A nanobody against a J domain-containing protein

The site on this J domain-containing protein posed a mixed chemical problem. Its helices set lysines and acidic residues among aromatic rings, while a loop region presented tryptophans. A binder had to cover the nonpolar surfaces while accommodating the charges beside them.

Target sequence: MNYYDILGVDENADSESIKKAYKKLAKKHHPDLNPENVKSSEEHFKKINEAYHVLIDDKEREKYDQFGSEYIPRKAPQWQATNVWTGTWDYIR

Starting nanobody: QVQLVESGGGLVQAGGSLRLSCAASGSSVIFLSPGWYRQAPGKQRELVAVILPAGATYYADSVEGRSTISSDNAKNTVYLQLSSLKPEDTAVYYCNAYALSRRNLTDLLKYWGQGTQVTVSS

Computed backbone of the complex, before any changes:
């Protein structure tokens, strides 16, 4: 199951489409909103976050497209903490 | 190391208000989707409010209309404003958040604060 399938977007999707898909799926599968299926929801939520983080970063996406199943995700060094608590990709350096 | 520290709990009369705070610290993680849970004596821990990845907020039915979750990024702090408090709101309130390690983006972990006691007298 590839990252494009996980987010339900075309392999040519732009960053705006990827963000929109991520927001919808992250809400749908949020473990806090699915208390009767916490374990399953966490598994989906993890996959969605991994797919989003890779596909939204142009350099990591290029590596993913090149290497497919042999790709190993890593943090994006250009990511900057801009908002810790909005529920978007916020980080503390 | 990740730390979530709650404050603002205490004793309040029914009908009163409190603002709970949760200060986050950690140099090796990206935080996601902070929220508040509570656990009353003899009950299971339950969701109170959460900020979703899109920035929208979600509230449990038991507190909807009486609570507001918000954040202040300059202070790395999330708040829960509780109003029109009832004795059944008496509980330990816990802040939580998901976080990803900056070194392993596949390890999404849920972190919890120590809890702050809210007691509502009748």
């Amino acid at each position: 199951m590839n990252y494009y399938d996980i987010l339900g977007v075309d392999e040519n999707a732009d960053s705006e489409s990827i963000k929109k898909a991520y927001k919808k799926l992250a809400k749908k599968h949020h473990p806090d909103l699915n208390p009767e299926n916490v374990k399953s929801s966490e598994e989906h939520f993890k996959k969605i976050n991994e797919a989003y983080h890779v596909l939204i970063d142009d350099k990591e996406r290029e590596k993913y497209d090149q290497f497919g199943s042999e790709y190993i995700p890593r943090k994006a060094p250009q990511w900057q903490a801009t908002n810790v608590w909005t529920g978007t990709w916020d980080y503390i350096r | 190391q990740v730390q979530l520290v709650e404050s603002g709990g205490g004793l309040v009369q029914a009908g009163g208000s409190l603002r709970l705070s949760c200060a986050a610290s950690g140099s090796s993680v990206i935080f996601l989707s902070p929220g508040w849970y509570r656990q009353a004596p003899g009950k299971q821990r339950e969701l109170v409010a959460v900020i979703l990845p899109a920035g929208a907020t979600y509230y449990a039915d038991s507190v909807e209309g009486r609570s507001t979750i918000s954040s202040d990024n300059a202070k790395n702090t999330v708040y829960l404003q509780l109003s029109s408090l009832k004795p059944e709101d008496t509980a330990v309130y816990y802040c939580n958040a998901y976080a990803l390690s900056r070194r392993n983006l596949t390890d999404l972990l849920k972190y919890w604060g120590q809890g702050t006691q809210v007691t509502v007298s009748s």

All structures and binding outcomes here were computed predictions, and none was measured in an experiment. Residues are numbered sequentially along each chain, not by an antibody scheme.

In the starting model, the binder's first antigen-binding loop, CDR1, joined framework residues around target W85. CDR2 lay against the target stretch from Y22 to L33, and CDR3 reached target D32, E42 and F45, among others. This design was the first running best, and each round applied one or more swaps to the running best of the time.

Round 1. With L32P on the binder, predicted affinity decreased relative to the running best. The CDR1 leucine had rested against target N49, whereas proline only grazed target T86 and G87. Binder F31 gained a backbone hydrogen bond with target V84, but binder S71 lost target W85. Proline's rigid ring may have suited this part of the loop poorly.

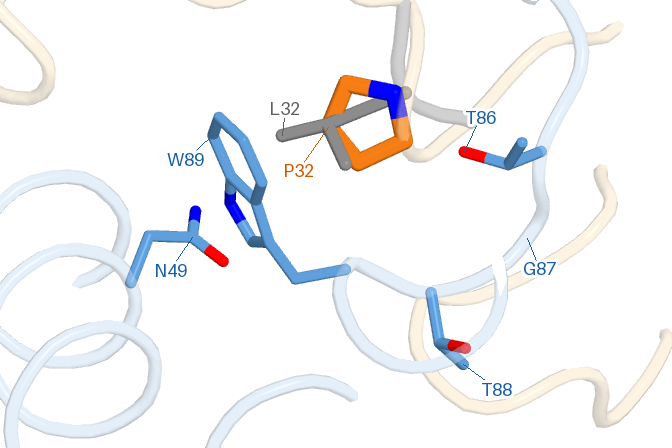
Binder swap L32P near target N49, T86 and G87, with the old side chain gray, the new one orange and target residues blue. Throughout, dashed lines are the polar contacts of just the one model drawn; the description keeps to bonds found in a majority of the models.

Round 2. In the P53N and Y98R variant, the predicted interaction was greatly weakened. Binder P53 in CDR2 had sat against target Y22, A26 and F45. Binder Y98 in CDR3 had covered target H30, P31 and F45 and hydrogen-bonded to target E42. The variant could not be placed reliably, so its contacts were unknown. Replacing two rings near target F45 with strongly polar groups was a plausible cause.

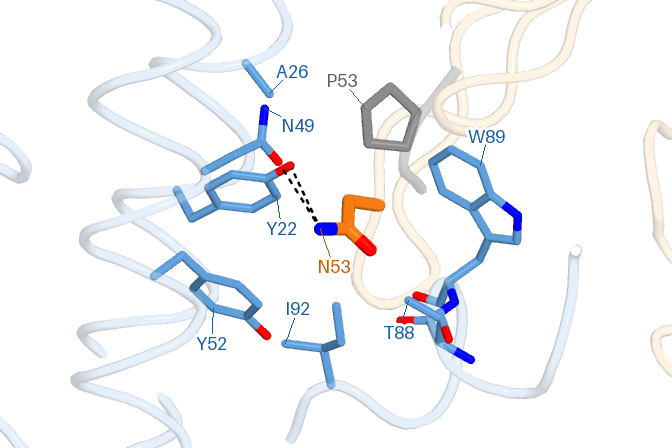
Binder swap P53N, shown with target Y22, A26 and N49.

Round 3. The combination of F31I, L52E and G55N was computed to destabilize binding. In a shifted pose, binder residue 31 in CDR1 traded target V84 for W89. In CDR2, glutamate kept the leucine's contacts with target K27 and L33 but lost H30, and binder residue 55 gave up a faint contact with target T86. No single swap could be blamed.

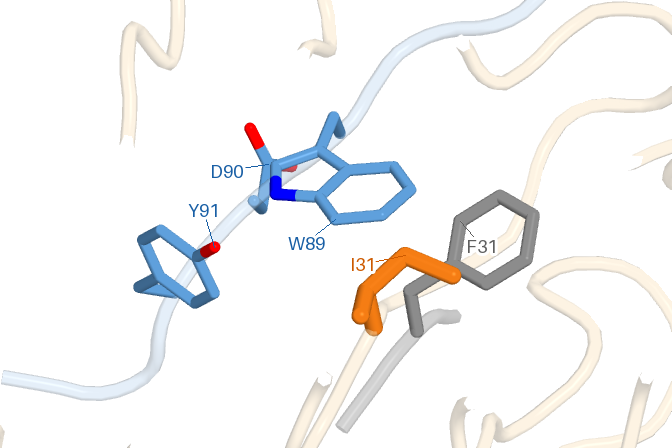
Binder swap F31I near target W89, D90 and Y91, with the old binder laid onto the new pose.

Round 4. After L32V and R102A, predicted affinity held about level. The shorter valine only brushed target Y22, F45 and N49. In CDR3, alanine gave up the arginine's contacts with target K75 and R93 and formed a backbone hydrogen bond with target A76 as the pose moved. Gains and losses may have balanced, and neither swap was kept.

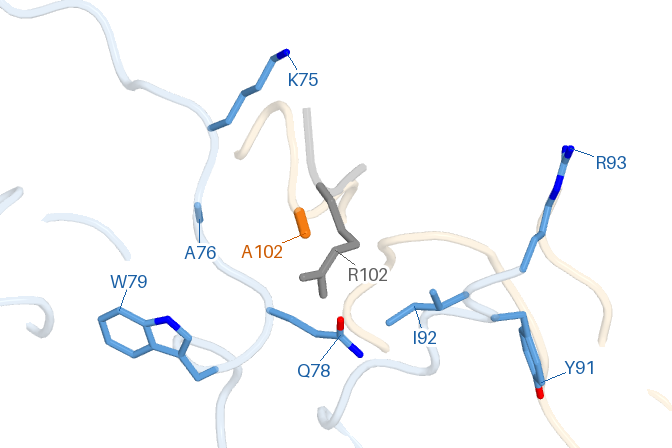
Binder swap R102A beside target K75, A76 and R93.

Round 5. With P34K and L52E on the binder, predicted affinity fell far below that of the running best. Binder P34 in CDR1 had lain against target W85, and binder L52 against target K27, H30 and L33. No dependable pose emerged. Both swaps put charge where nonpolar side chains had packed, which probably made shedding water more costly.

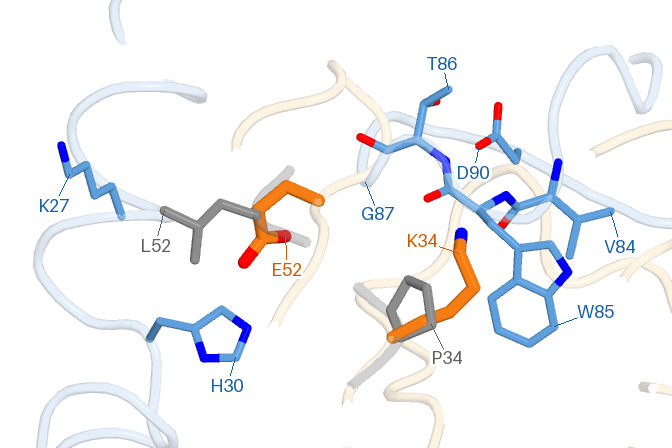
Binder swaps L52E and P34K near target K27, H30 and W85, with the variant laid onto the earlier design's pose.

Round 6. In the S33N, A54Q and R102Y variant, the modelled interaction was much weaker. Binder S33 in CDR1 had hydrogen-bonded to target H30, binder A54 in CDR2 had touched target K23, and binder R102 had met target K75 and R93. With all three loops changed and no trustworthy placement, the contacts could not explain the loss.

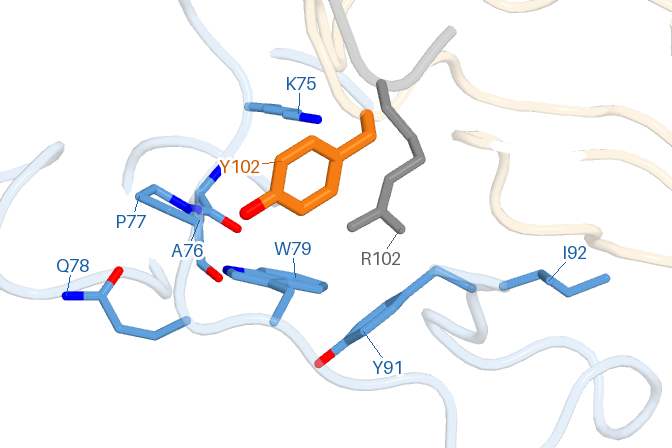
Binder swap R102Y near target K75, A76 and W79, with the variant superposed on the earlier design's pose.

Round 7. Together, P53M, R102P and R103P were predicted to be strongly destabilizing for binding. The binder lost the proline that had fitted against target Y22, A26 and F45, along with two CDR3 arginines, of which R103 had no stable partner. The new arrangement was too uncertain to read. Either the longer methionine or the strain of consecutive prolines could have been responsible.

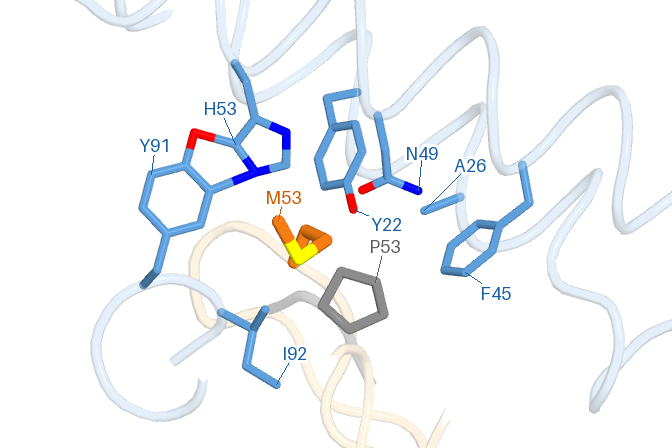
Binder swap P53M, shown with target Y22, A26 and F45.

Round 8. Following F31Y, P34M and R102S, expected affinity stayed about the same. In a shifted pose, binder residue 31 left target V84 for H53 and W85 through G87. The serine hydrogen-bonded to the backbone of target A76, N83 and V84. However, the methionine found no lasting partner, and binder A24 also lost target W85. The new contacts brought no net gain, so the starting design remained the running best.

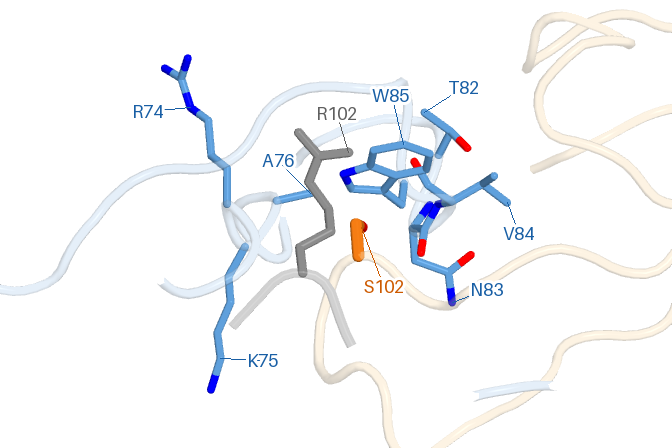
Binder swap R102S with target A76, N83, V84 and W85.

Round 9. With L32V and T106S on the binder, predicted affinity increased, and both swaps were carried forward. Valine replaced the leucine's packing against target N49 with light contacts to target Y22, F45, N49 and D90. Binder residue 106 in CDR3 skimmed target E50 both before and after. The pose moved and binder I30 lost target W89, so the contacts offered no clear reason for the gain, and neither swap was tested alone.

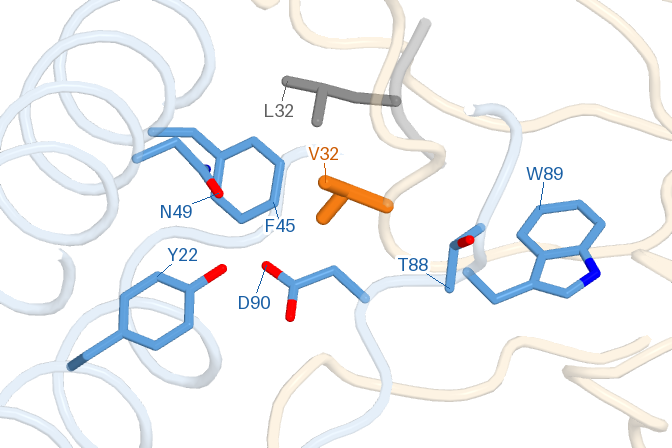
Binder swap L32V among target Y22, F45, N49 and D90.

Round 10. In the L105W variant, the predicted interaction was weakened. The CDR3 leucine had lightly touched target E50, H53 and V54, and tryptophan settled against target H53 and A76. The pose shifted, and binder I30 lost its own contact with target H53. The large ring may have displaced an existing contact in making a new one.

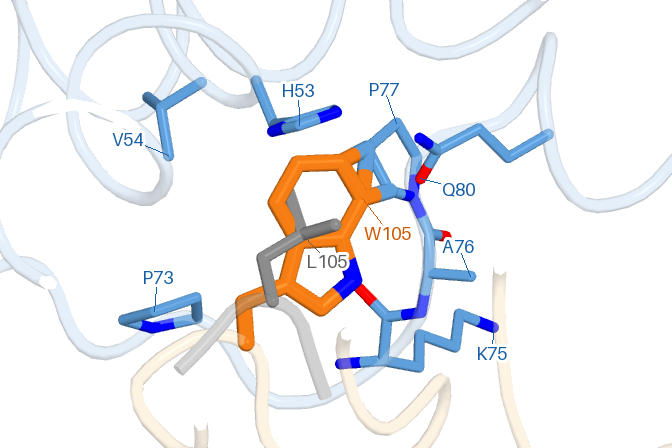
Binder swap L105W near target H53, V54 and A76.

Round 11. The single swap L52F was computed to destabilize binding severely. Phenylalanine kept target K27 and H30 but exchanged target L33 for A26. In the altered pose, neighbouring binder P53 lost target A26 and binder I30 lost target D90. This suggested that the aromatic ring fitted the space less well than leucine and disturbed the packing nearby.

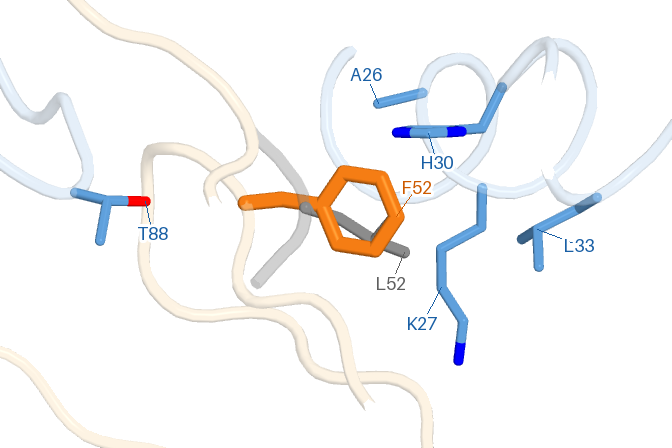
Binder swap L52F near target A26, K27, H30 and L33, with the old binder laid onto the new pose.

Round 12. As a result of A54L, predicted affinity increased, and the variant became the running best. Alanine had reached only target K23, while leucine extended from CDR2 to target K19, Y22 and K23. The hydrocarbon stems of lysines and a tyrosine ring can form a nonpolar surface. Covering it probably outweighed the loss of binder I30's contact with target D90.

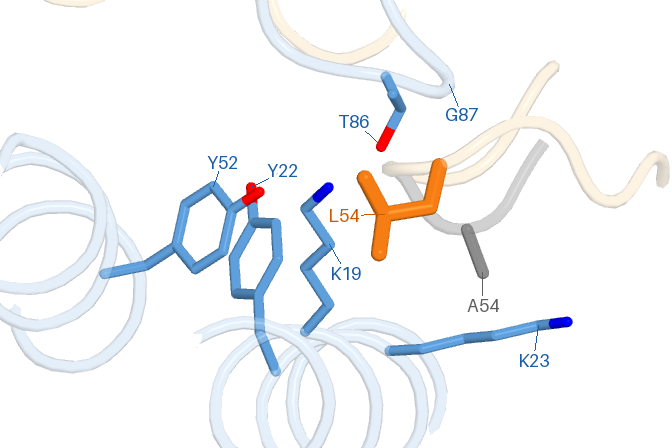
Binder swap A54L near target K19, Y22 and K23, with the old binder superposed on the new pose.

Round 13. With F31P and L52F on the binder, modelled affinity dropped below that of the running best. Binder F31 had by now lain against target W89 and Y91, and proline met target V84 and W85 instead. Binder F52 retained target K27, H30 and L33, but salt bridges from binder R102 to target D90 and binder K110 to target D32 disappeared. The result agreed with round 11, although the proline's share could not be separated.

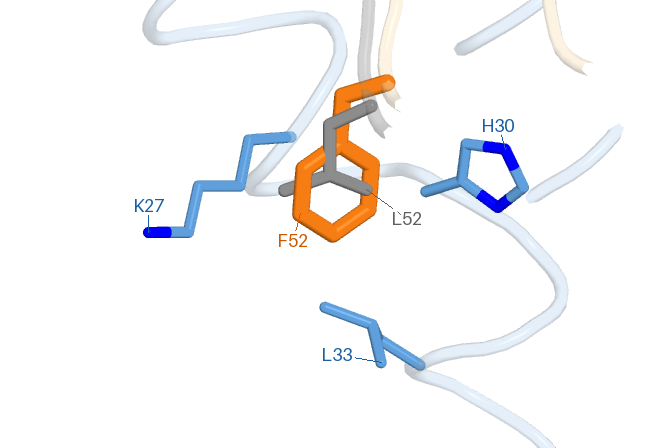
Binder swap L52F beside target K27, H30 and L33.

Round 14. In the S106D variant, the computed interaction was weakened. Serine had only grazed target E50, whereas aspartate pressed its negative charge close to that glutamate. The backbone hydrogen bond between binder L105 and target P73 was also lost. Repulsion between the two carboxylates was the likely cause.

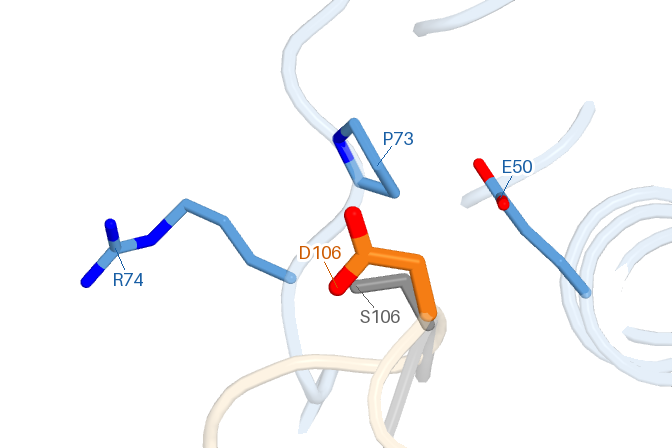
Binder swap S106D with target E50, P73 and R74.

Round 15. The swap Y98K was predicted to be strongly destabilizing for binding. Tyrosine had packed against target H30, P31, E42 and F45 and hydrogen-bonded to E42. Lysine kept only F45 of these and formed a salt bridge with target D32, while binder K110 switched from target D32 to E42. A new ion pair apparently could not replace the broad contact of the ring.

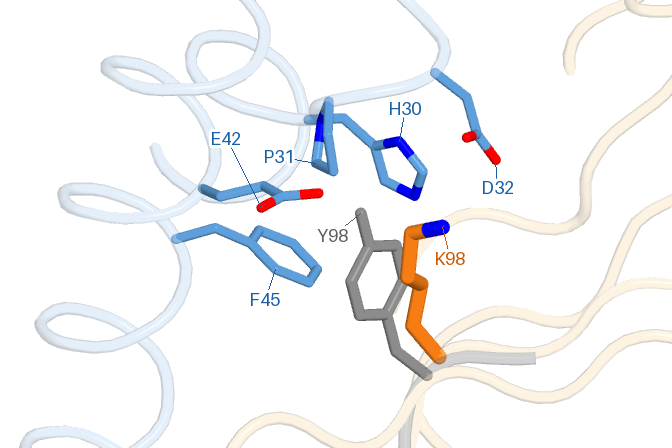
Binder swap Y98K among target H30, P31, D32, E42 and F45.

Round 16. As a result of F31V, Y98L and L105E, expected affinity decreased. Binder residue 31 went from target W89 and Y91 to W85, T88 and W89. Binder L98 preserved the packing against target H30, P31 and F45 but could not hydrogen-bond to target E42, and binder E105 lost the leucine's hold on target P73. A new salt bridge from binder D107 to target K46 seemed insufficient to offset these combined changes.

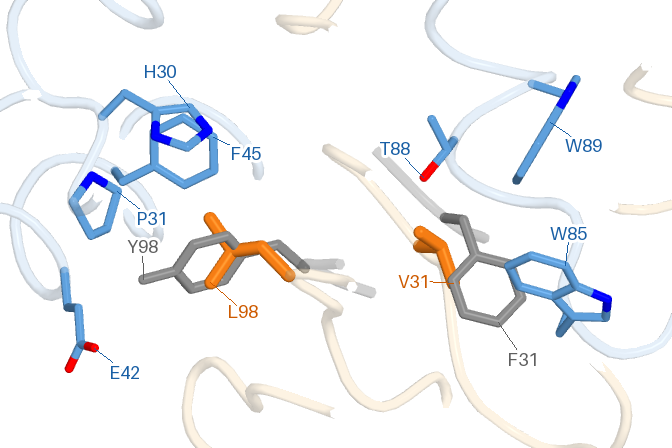
Binder swaps Y98L and F31V with target H30, E42, F45, W85 and W89.

Round 17. With Y58I and N104G on the binder, predicted affinity decreased sharply. Binder Y58 in CDR2 had leaned on target L33, while binder N104 in CDR3 had made only glancing contact with target P73 and R74. The variant had no reliable binding geometry. Lost aromatic packing and a floppier CDR3 were both possible explanations.

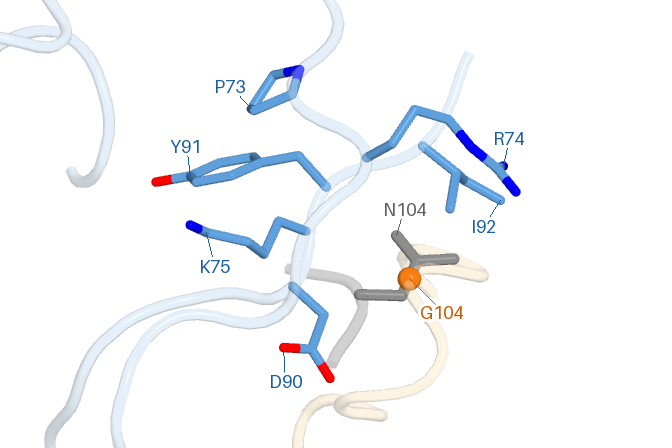
Binder swap N104G near target P73, R74 and K75.

Round 18. In the P34M, T57Q and D107I variant, the predicted interaction was strengthened, and all three swaps were kept. None of the replaced residues had held a steady target contact in the running best. Binder M34 now lay against target W85 and W89, binder Q57 in CDR2 made a backbone hydrogen bond to target K27, and binder I107 in CDR3 stayed unengaged. As the pose shifted, binder V32 gained target F45 and N49, while binder P53 lost target A26 and F45. Flexible methionine suits tryptophan rings, but it had found no partner in round 8, so any benefit probably depended on its surroundings.

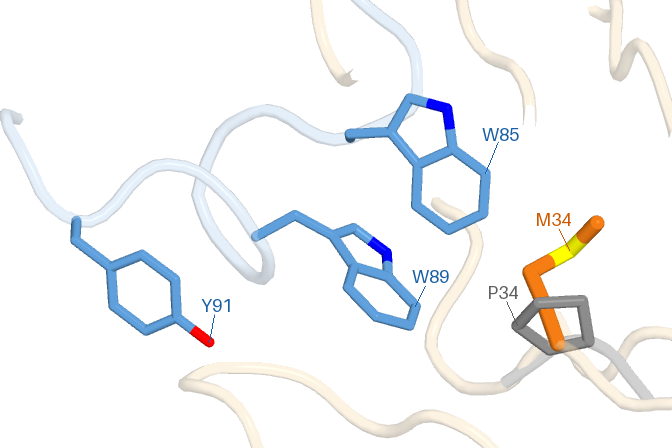
Binder swap P34M beside target W85, W89 and Y91.

The round 18 design was the overall best, with predicted binding far better than at the start. It carried L32V, P34M, A54L, T57Q, T106S and D107I.

Final nanobody: QVQLVESGGGLVQAGGSLRLSCAASGSSVIFVSMGWYRQAPGKQRELVAVILPLGAQYYADSVEGRSTISSDNAKNTVYLQLSSLKPEDTAVYYCNAYALSRRNLSILLKYWGQGTQVTVSS

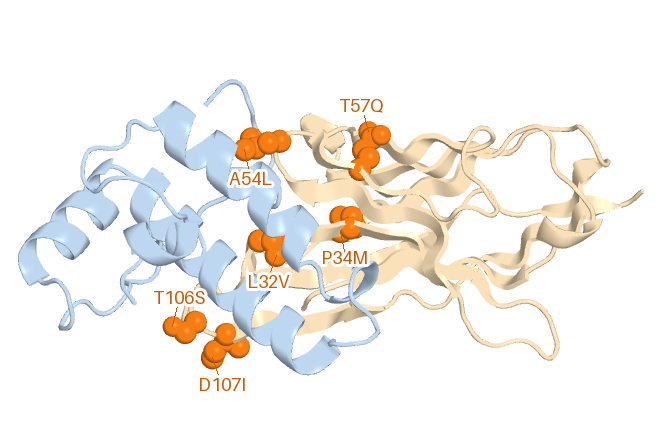
The whole final complex, with the target pale blue, the binder pale orange and side chains that differ from the start as orange spheres.

Along the target's helices, the predictions favored nonpolar side chains of moderate size. Leucine at binder position 54, against target K19 and K23, was the only gain traced to a single swap. Leucine was also preferred at binder position 52, against target A26, K27 and H30. Binder P53 seemed worth keeping, although it was only ever replaced alongside other swaps. At binder position 98 the models favored tyrosine, whose ring covered target H30, P31 and F45 while it hydrogen-bonded to a target acid, first E42 and finally D32.

In the final model, binder F31, M34, I51, P53 and framework residues including V78 shared the packing around target W85 and W89, and binder V32 met target F45 and N49. Polar groups completed the interface: binder S33 paired with target H30, binder Y37 and N96 with target D32, binder S106 with target E50, and binder K110 with target E42.

On the binder, the predictions disfavored proline at 32, phenylalanine at 52, tryptophan at 105, a positive charge at 98 and an acid at 106. Charges at 34 and 52 also fared poorly, though only combinations tested them. Overall, they favored closely fitted nonpolar packing on the target's rings and lysine stems, with hydrogen-bond donors facing its acids.